Scientist: The target is an antibiotic biosynthesis monooxygenase from Gammaproteobacteria: MIVIIATMKVKEGSGPEFESVMSELADAVRKDEPGNIQYTINLTSDGDYVILEKYKDQAAVQAHQKATHFKTSFPKLSQHLDGPPKIQFLKEVY

The starting design is an antibody Fv: VH: QVQLQESGPGLVAPSQSLSITCTVSGFSLDLKPINWVRQPPGKGLEWLGMILDDGTKSYNSALKSRLSISKDNSKSQVFLKMNSLHTDDTARYYCARSEDLLMLYWGQGTTLTVSS VL: DIVLTQSPASLSASVGETVTITCRASGNIGLSLAWYQQKQGKSPQLLVYYASRLMDGVPSRFSGSGSGTQYSLKINSLQPEDFGSYYCQHGEIFSATFGGGTKLEIK

The two are predicted to dock like this:
Amino acid sequence: MIVIIATMKVKEGSGPEFESVMSELADAVRKDEPGNIQYTINLTSDGDYVILEKYKDQAAVQAHQKATHFKTSFPKLSQHLDGPPKIQFLKEVY
Amino acid sequence: QVQLQESGPGLVAPSQSLSITCTVSGFSLDLKPINWVRQPPGKGLEWLGMILDDGTKSYNSALKSRLSISKDNSKSQVFLKMNSLHTDDTARYYCARSEDLLMLYWGQGTTLTVSS
Amino acid sequence: DIVLTQSPASLSASVGETVTITCRASGNIGLSLAWYQQKQGKSPQLLVYYASRLMDGVPSRFSGSGSGTQYSLKINSLQPEDFGSYYCQHGEIFSATFGGGTKLEIK
């Protein structure tokens, strides 16, 4: 199991549009990526978005990055970002 | 303040092995991936491999049989080992910290010369 | 694996000129393309991410563009500090690849 935490700062005022595009992406991930276990969109009290991702293995993570729905959604998402996302990789212990 | 510093043997004979150390400060290795990149004299950058924050390793497929990356989180050190050296392995070797697949922080690099 | 082909390999230009460097990917990489600057004797520095987003502190005379398989870095009104080498880079979760580089020299 591979766990990914992606923290994203979003430009002021872009929250609703970011959430709309991210929700469509999350739906596609859940539907079309059999190796994905979790793909949830979360908001911190500071207004940052945190995407919690879980995949069966390395091949599932690669499939996510190569997926047409990811490549289609990312240009729409990236315009709302205020800098590069912070990405953490975790090993599931229990 | 994030810093990375490479150290290595400088000069090694062909067919021998290389070991280069990347010492980091200002962050924890169990939170950030580290890449190894080399640059032969007068040539471009070549990605060698990486170690993820969870310890997962990945290598350049052309060099995979000769490479080994490991780390010691308690010493804040990442290690690059390369076997069966030949003169084409002469290069400056860098370690770099990734953020979202982007190499934001680089060490100064250390030069390896492979010569008889 | 993705291969990045940069052109030109070298380029001579004068201060004040506008130059364009190109990077072609062997497959669709969307916006997953970054540009690095390396001045002689120094480590590379990230300039552009997501094909077109400038890092903080990068002058607005730099601009990145492209998507899919074709990418460009444009430098308007070259300054003395802009001379050096430029690399495109594509990253995946478990791999990275660099273009062959473009050396930008003062004419």

How does it sit?

Colleague: Every structure and outcome here is computed, with no experiment behind it. Numbering is sequential along each chain; H: marks heavy, L: light, and target residues have no prefix. The heavy chain lies against the target strand around F89. CDR-L3 meets the helix bearing V61 and Q65, while CDR-L1 and CDR-L2 reach the helix around F74. The best design so far, initially this one, is the reference.

Scientist: Suppose we swap K to R at position H:57. Is that a predicted upgrade?

Colleague: No, more of a wash, so the reference stays. This CDR-H2 position remains positive, and neither residue makes steady contact with the target.

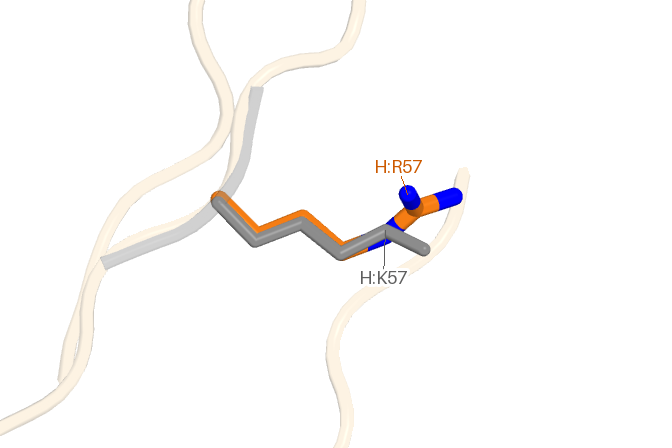
K to R at H:57, with no target residue near enough to draw; close-ups show old side chains gray, new ones orange and target residues blue. These views use one predicted model apiece and draw its polar contacts as dashes; the text counts only contacts that most of the models share.

Scientist: Would D to Y at H:54, L to I at L:31 and E to S at L:92 strengthen the modelled grip?

Colleague: No, they weaken it. The original residues rest on L90 and K91, on P75, and on Q65, respectively. The variant cannot be placed with confidence, so no single mutation can be blamed.

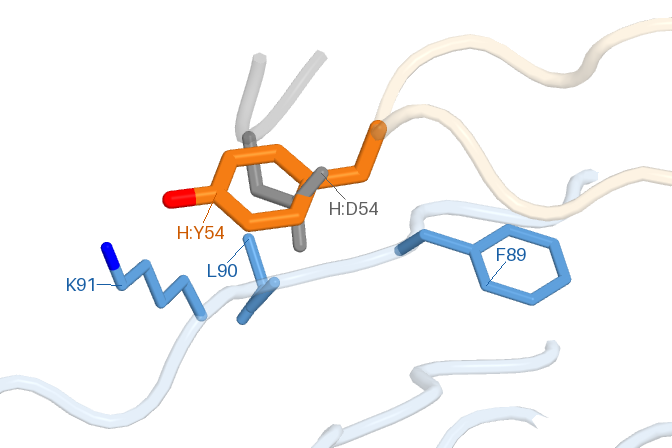
D to Y at H:54, near F89, L90 and K91.

Scientist: Is a variant with K to D at H:32, I to L at L:93 and F to W at L:94 predicted to bind more poorly?

Colleague: Yes, it is. H:K32 only grazes K86, but in CDR-L3, L:I93 touches V61 and F89, and L:F94 touches Q58, V61 and Q62. Reshaping both may spoil that fit, though no reliable pose emerges to show it.

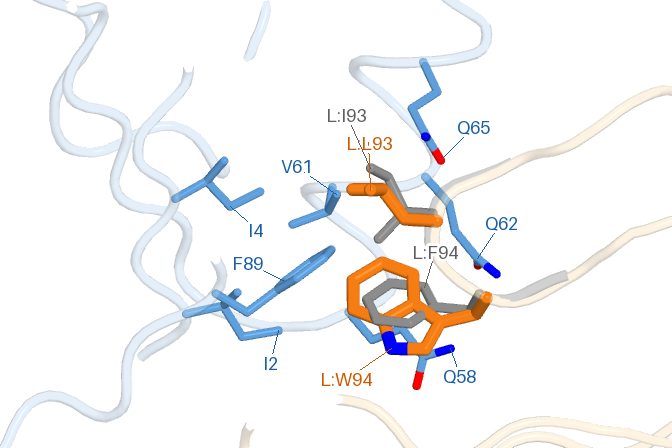
I to L at L:93 and F to W at L:94, near V61, Q65 and F89.

Scientist: Suppose we make E to R at L:92. An upgrade?

Colleague: No, a large predicted downgrade. The glutamate lies against Q65, and with arginine the placement becomes uncertain. Reversing the charge near K66 plausibly introduces repulsion.

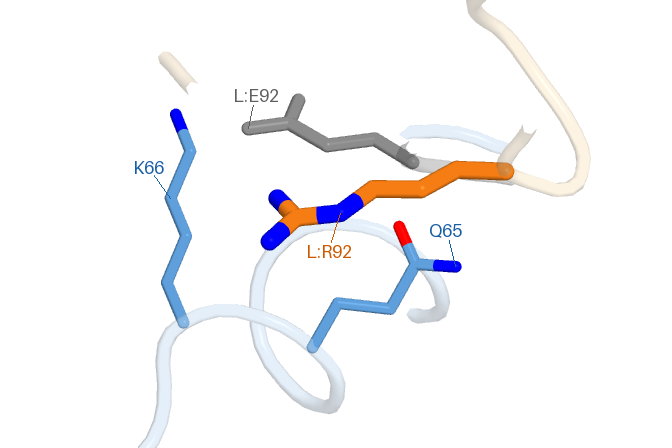
E to R at L:92, beside Q65 and K66.

Scientist: Would P to I at H:33 with S to L at L:32 tighten the grip?

Colleague: Yes, predicted binding strengthens greatly, and this becomes the reference. In CDR-H1, isoleucine keeps proline's contact with F89. In CDR-L1, leucine reaches F74, where serine had no steady partner. L:E92 gains a salt bridge to K66, while L:G91 loses its backbone hydrogen bond to Q65. Covering exposed aromatic rings probably helps, but the mutations share the credit.

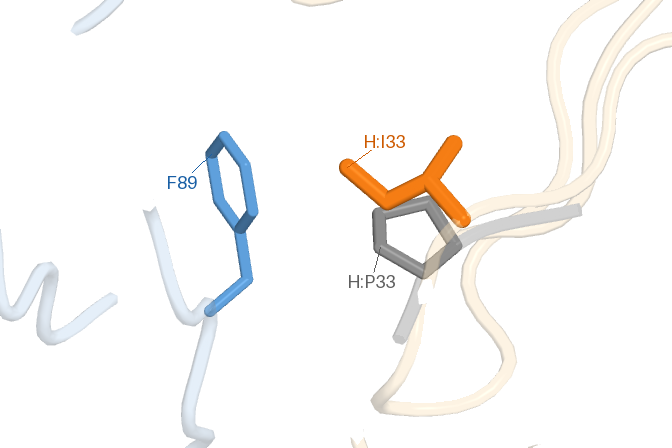
P to I at H:33, beside F89.

Scientist: Does F to R at L:94 leave predicted binding poorer than the reference's?

Colleague: Yes, far poorer. Phenylalanine covers Q58, V61 and Q62, whereas the arginine variant finds no dependable pose. A flexible, charged side chain is probably a poor cover for nonpolar V61.

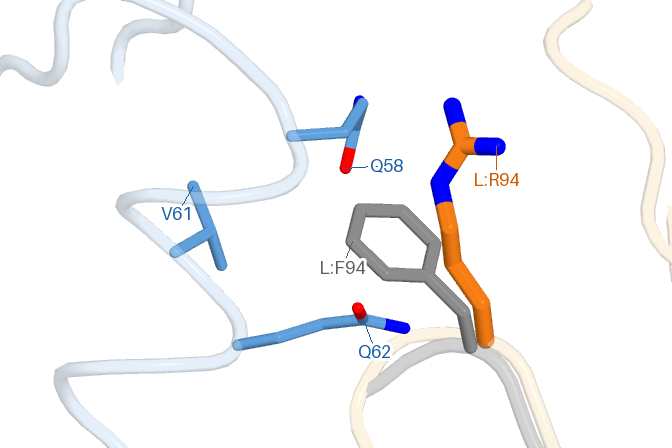
F to R at L:94, near Q58, V61 and Q62.

Scientist: Suppose we combine D to W at H:54, L to W at L:32 and F to Y at L:94. Is that an upgrade?

Colleague: No, a predicted downgrade. L:W32 adds Q65 and F70 to its F74 contact, but L:Y94 retains only Q58. H:W54 leaves F89 and merely brushes L90 and K91, and H:D53 loses its hydrogen bond to the F89 backbone. Extra bulk seems to gain contact in one place at a cost elsewhere.

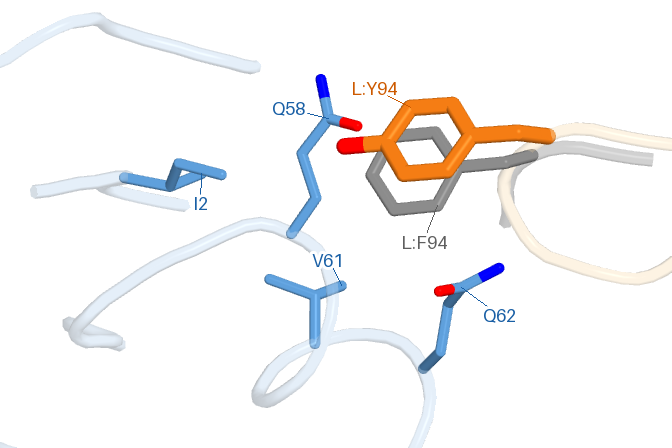
F to Y at L:94, near I2, Q58, V61 and Q62.

Scientist: Would L to Y at H:101 strengthen the grip?

Colleague: No, the modelled grip weakens. Neither side chain at this CDR-H3 position steadily touches the target. L:Y49 gains a hydrogen bond to the G83 backbone and L:M55 meets P84, so the contacts don't explain the decline.

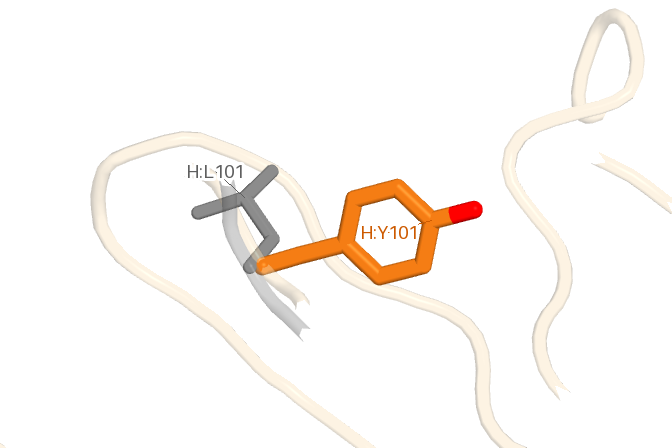
L to Y at H:101, with no target residue near enough to draw.

Scientist: Should we expect poorer binding from T to Y at H:56, E to D at H:99 and N to E at L:28?

Colleague: Yes, much poorer in the prediction. H:Y56 settles against Q58, which threonine hardly reached, and L:E28 preserves the contacts with K71. But H:E99 touches K86 and hydrogen-bonds to the I87 backbone, and aspartate does neither. Its shorter reach is a plausible culprit, though not an isolated one.

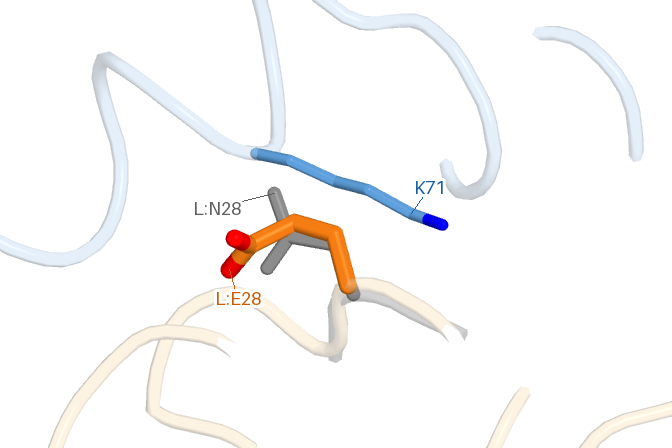
N to E at L:28, beside K71.

Scientist: Suppose CDR-L2 gets R to P at L:53 and M to E at L:55. An upgrade?

Colleague: No, a steep predicted downgrade. Arginine sits near the like-charged K11, but it also hydrogen-bonds to the backbone of S78 and L81. Proline has no donor to replace it, which may explain the loss. Neither residue at L:55 holds a steady contact.

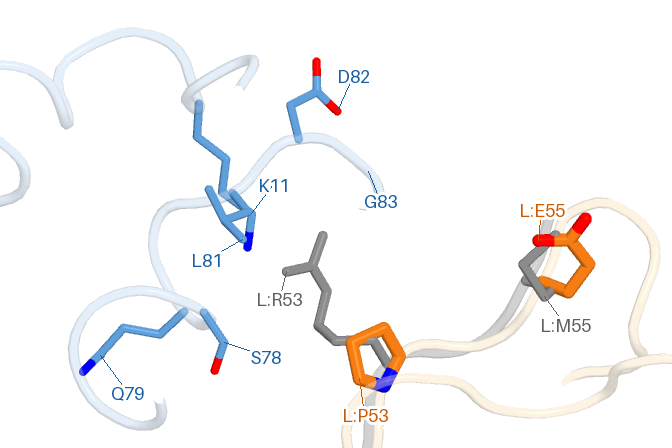
R to P at L:53 and M to E at L:55, with K11, S78 and L81.

Scientist: Would L to D at L:32 improve the grip?

Colleague: No, it sharply weakens the predicted grip. Aspartate gives up F74 and only skims Q65, and the salt bridge from L:E92 to K66 disappears. This suggests the spot beside F74 wants a nonpolar partner.

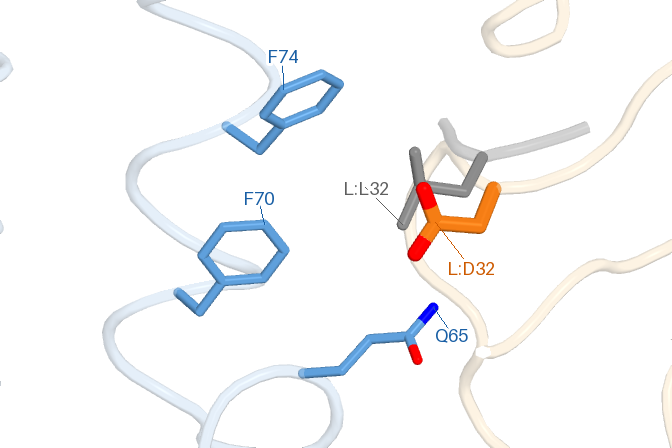
L to D at L:32, near Q65, F70 and F74.

Scientist: Is predicted binding poorer with Y to N at L:50 and I to M at L:93?

Colleague: Yes, by a wide margin. In CDR-L2, asparagine keeps F74 and S78 and adds a hydrogen bond to S78, but loses tyrosine's contact with P85. Methionine keeps V61, F89 and the backbone bond to Q65, but no longer packs against Q65. The K66 salt bridge also goes. One new hydrogen bond apparently cannot repay these losses.

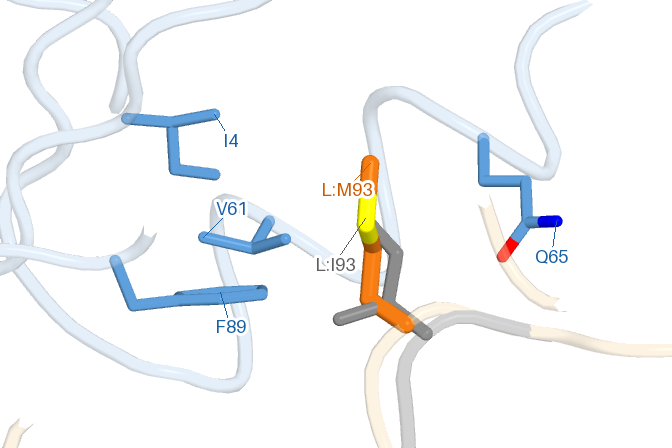
I to M at L:93, among I4, V61, Q65 and F89.

Scientist: Suppose we swap I to Y at L:93. Is that an upgrade?

Colleague: Yes, a predicted upgrade, and the new reference. Tyrosine keeps V61, Q65 and F89 and extends to I4 and I87 on the target's strands. L:F94 also gains F89, although L:Y50 loses P85. The larger ring appears to fill a mostly hydrophobic hollow between helix and sheet.

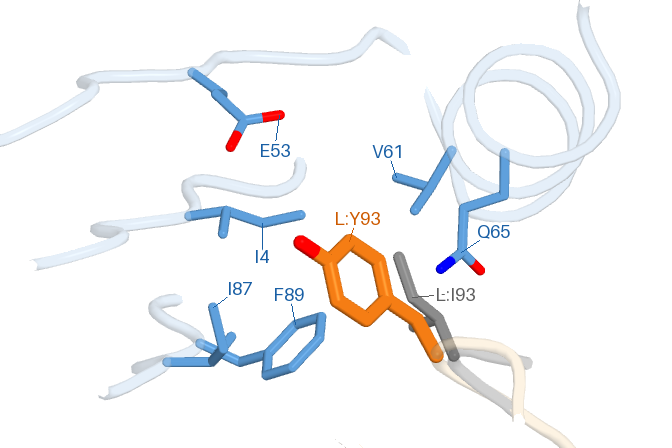
I to Y at L:93, among I4, E53, V61, Q65, I87 and F89.

Scientist: Would L to T at H:52, D to E at H:53 and Y to Q at L:49 strengthen the grip?

Colleague: No, predicted binding falls a long way. Both heavy-chain residues still meet F89, and framework position L:49 still meets P84. However, H:53 loses Q88, H:D100 loses I87 and H:L102 loses P84. Smaller, more polar residues at H:52 and L:49 may cover these nonpolar surfaces less well.

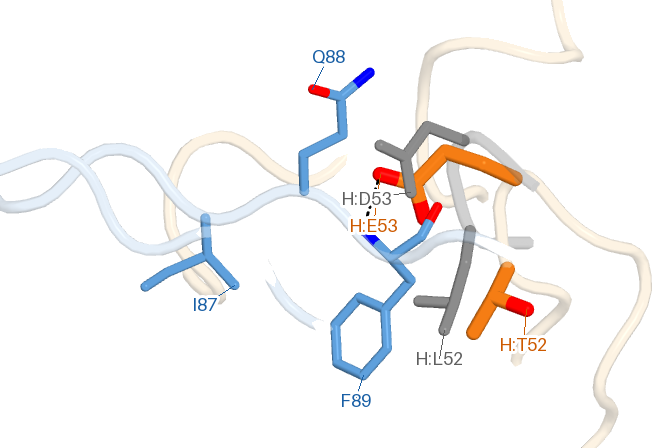
L to T at H:52 and D to E at H:53, near I87, Q88 and F89.

Scientist: Does a variant with D to G at H:54, T to I at H:56 and L to Y at H:101 bind more poorly?

Colleague: No, it is predicted to bind more strongly and becomes the reference. The pose shifts. Glycine gives up F89 and K91, and H:D53 lets go of F89. In exchange, H:I56 goes from marginal contact to resting on I2 and Q58, H:K57 and H:S58 hydrogen-bond to Q58, and H:Y101 reaches I87. That tyrosine was unfavorable alone in an earlier round, so its value may depend on the surrounding mutations and pose.

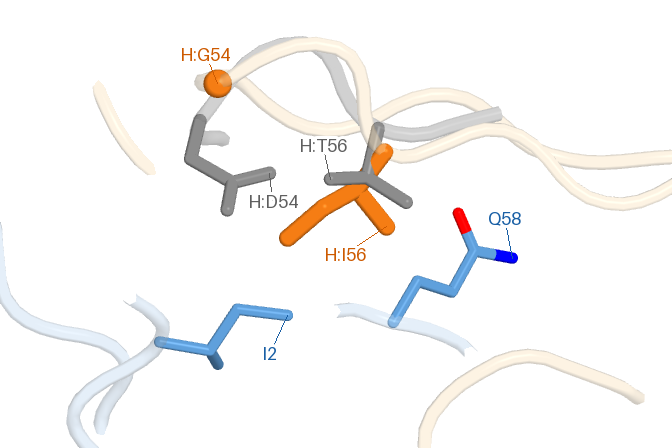
T to I at H:56 and D to G at H:54, with I2 and Q58 and the old binder laid onto the new pose.

Scientist: Suppose we make I to K at L:29, Y to H at L:93 and F to Y at L:94. An upgrade?

Colleague: No, a major predicted downgrade, with no trustworthy pose. L:I29 scarcely touches F74, but in the reference L:Y93 fills its hollow and now hydrogen-bonds to E53, while L:F94 covers Q58, V61 and F89. Making that pair more polar may be costly, though the lysine could contribute too.

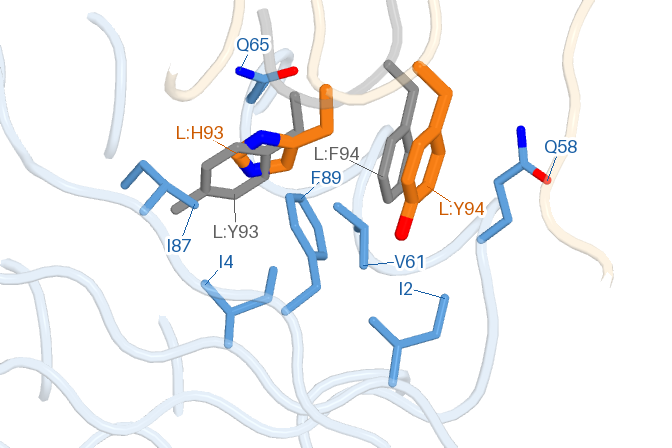
Y to H at L:93 and F to Y at L:94, near I4, V61, I87 and F89.

Scientist: Would Y to R at L:93 with F to I at L:94 strengthen the grip?

Colleague: No, the computed grip is far weaker. Arginine forms a salt bridge with E53 and keeps I4, but abandons V61, I87 and F89. Isoleucine keeps F89 while trading Q58 and V61 for Q62 and a backbone bond to Q65. Heavy-chain contacts with Q58 also drop away. The charge pair seems a poor substitute for aromatic packing.

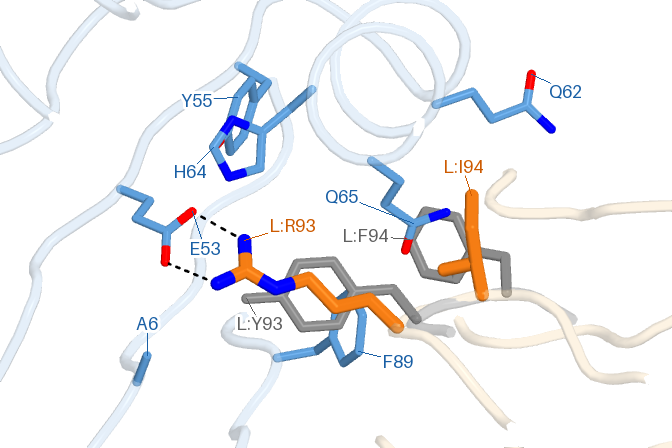
Y to R at L:93 and F to I at L:94, near E53, Q62, Q65 and F89.

Scientist: Which design comes out best overall?

Colleague: The current reference, with a confidently modelled interface and far better predicted binding than the start. It carries H:I33, H:G54, H:I56, H:Y101, L:L32 and L:Y93: VH: QVQLQESGPGLVAPSQSLSITCTVSGFSLDLKIINWVRQPPGKGLEWLGMILDGGIKSYNSALKSRLSISKDNSKSQVFLKMNSLHTDDTARYYCARSEDYLMLYWGQGTTLTVSS VL: DIVLTQSPASLSASVGETVTITCRASGNIGLLLAWYQQKQGKSPQLLVYYASRLMDGVPSRFSGSGSGTQYSLKINSLQPEDFGSYYCQHGEYFSATFGGGTKLEIK

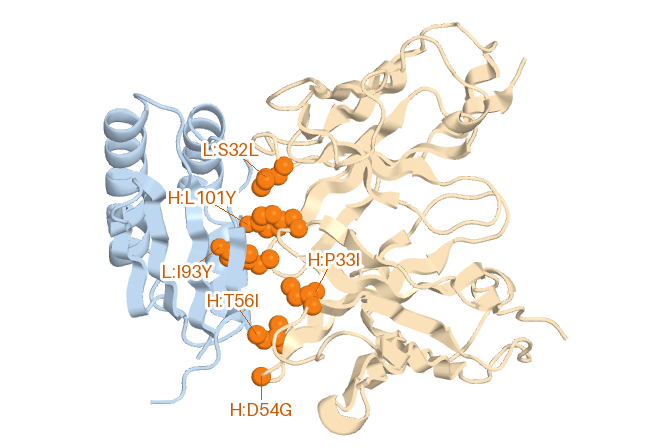
The final complex, with the target pale blue, the binder pale orange and side chains that differ from the start as orange spheres.

Scientist: What does this target want from a binder?

Colleague: The predictions favor hydrophobic cover with polar contacts around it. At the center are tyrosine at L:93, spanning I4, V61, I87 and F89, and phenylalanine beside it at L:94. They favor leucine at L:32 against F74, and aliphatic residues at H:33 and H:52 against F89. Isoleucine at H:56 and tyrosine at H:101 have support only as a set with glycine at H:54.

At the rim, they favor keeping L:Y49 and L:Y50 near P84, and L:R53, which ends up paired with D82. They disfavor arginine at L:92 or L:94, aspartate at L:32, and combinations that trade broad nonpolar contact for a lone hydrogen bond or salt bridge.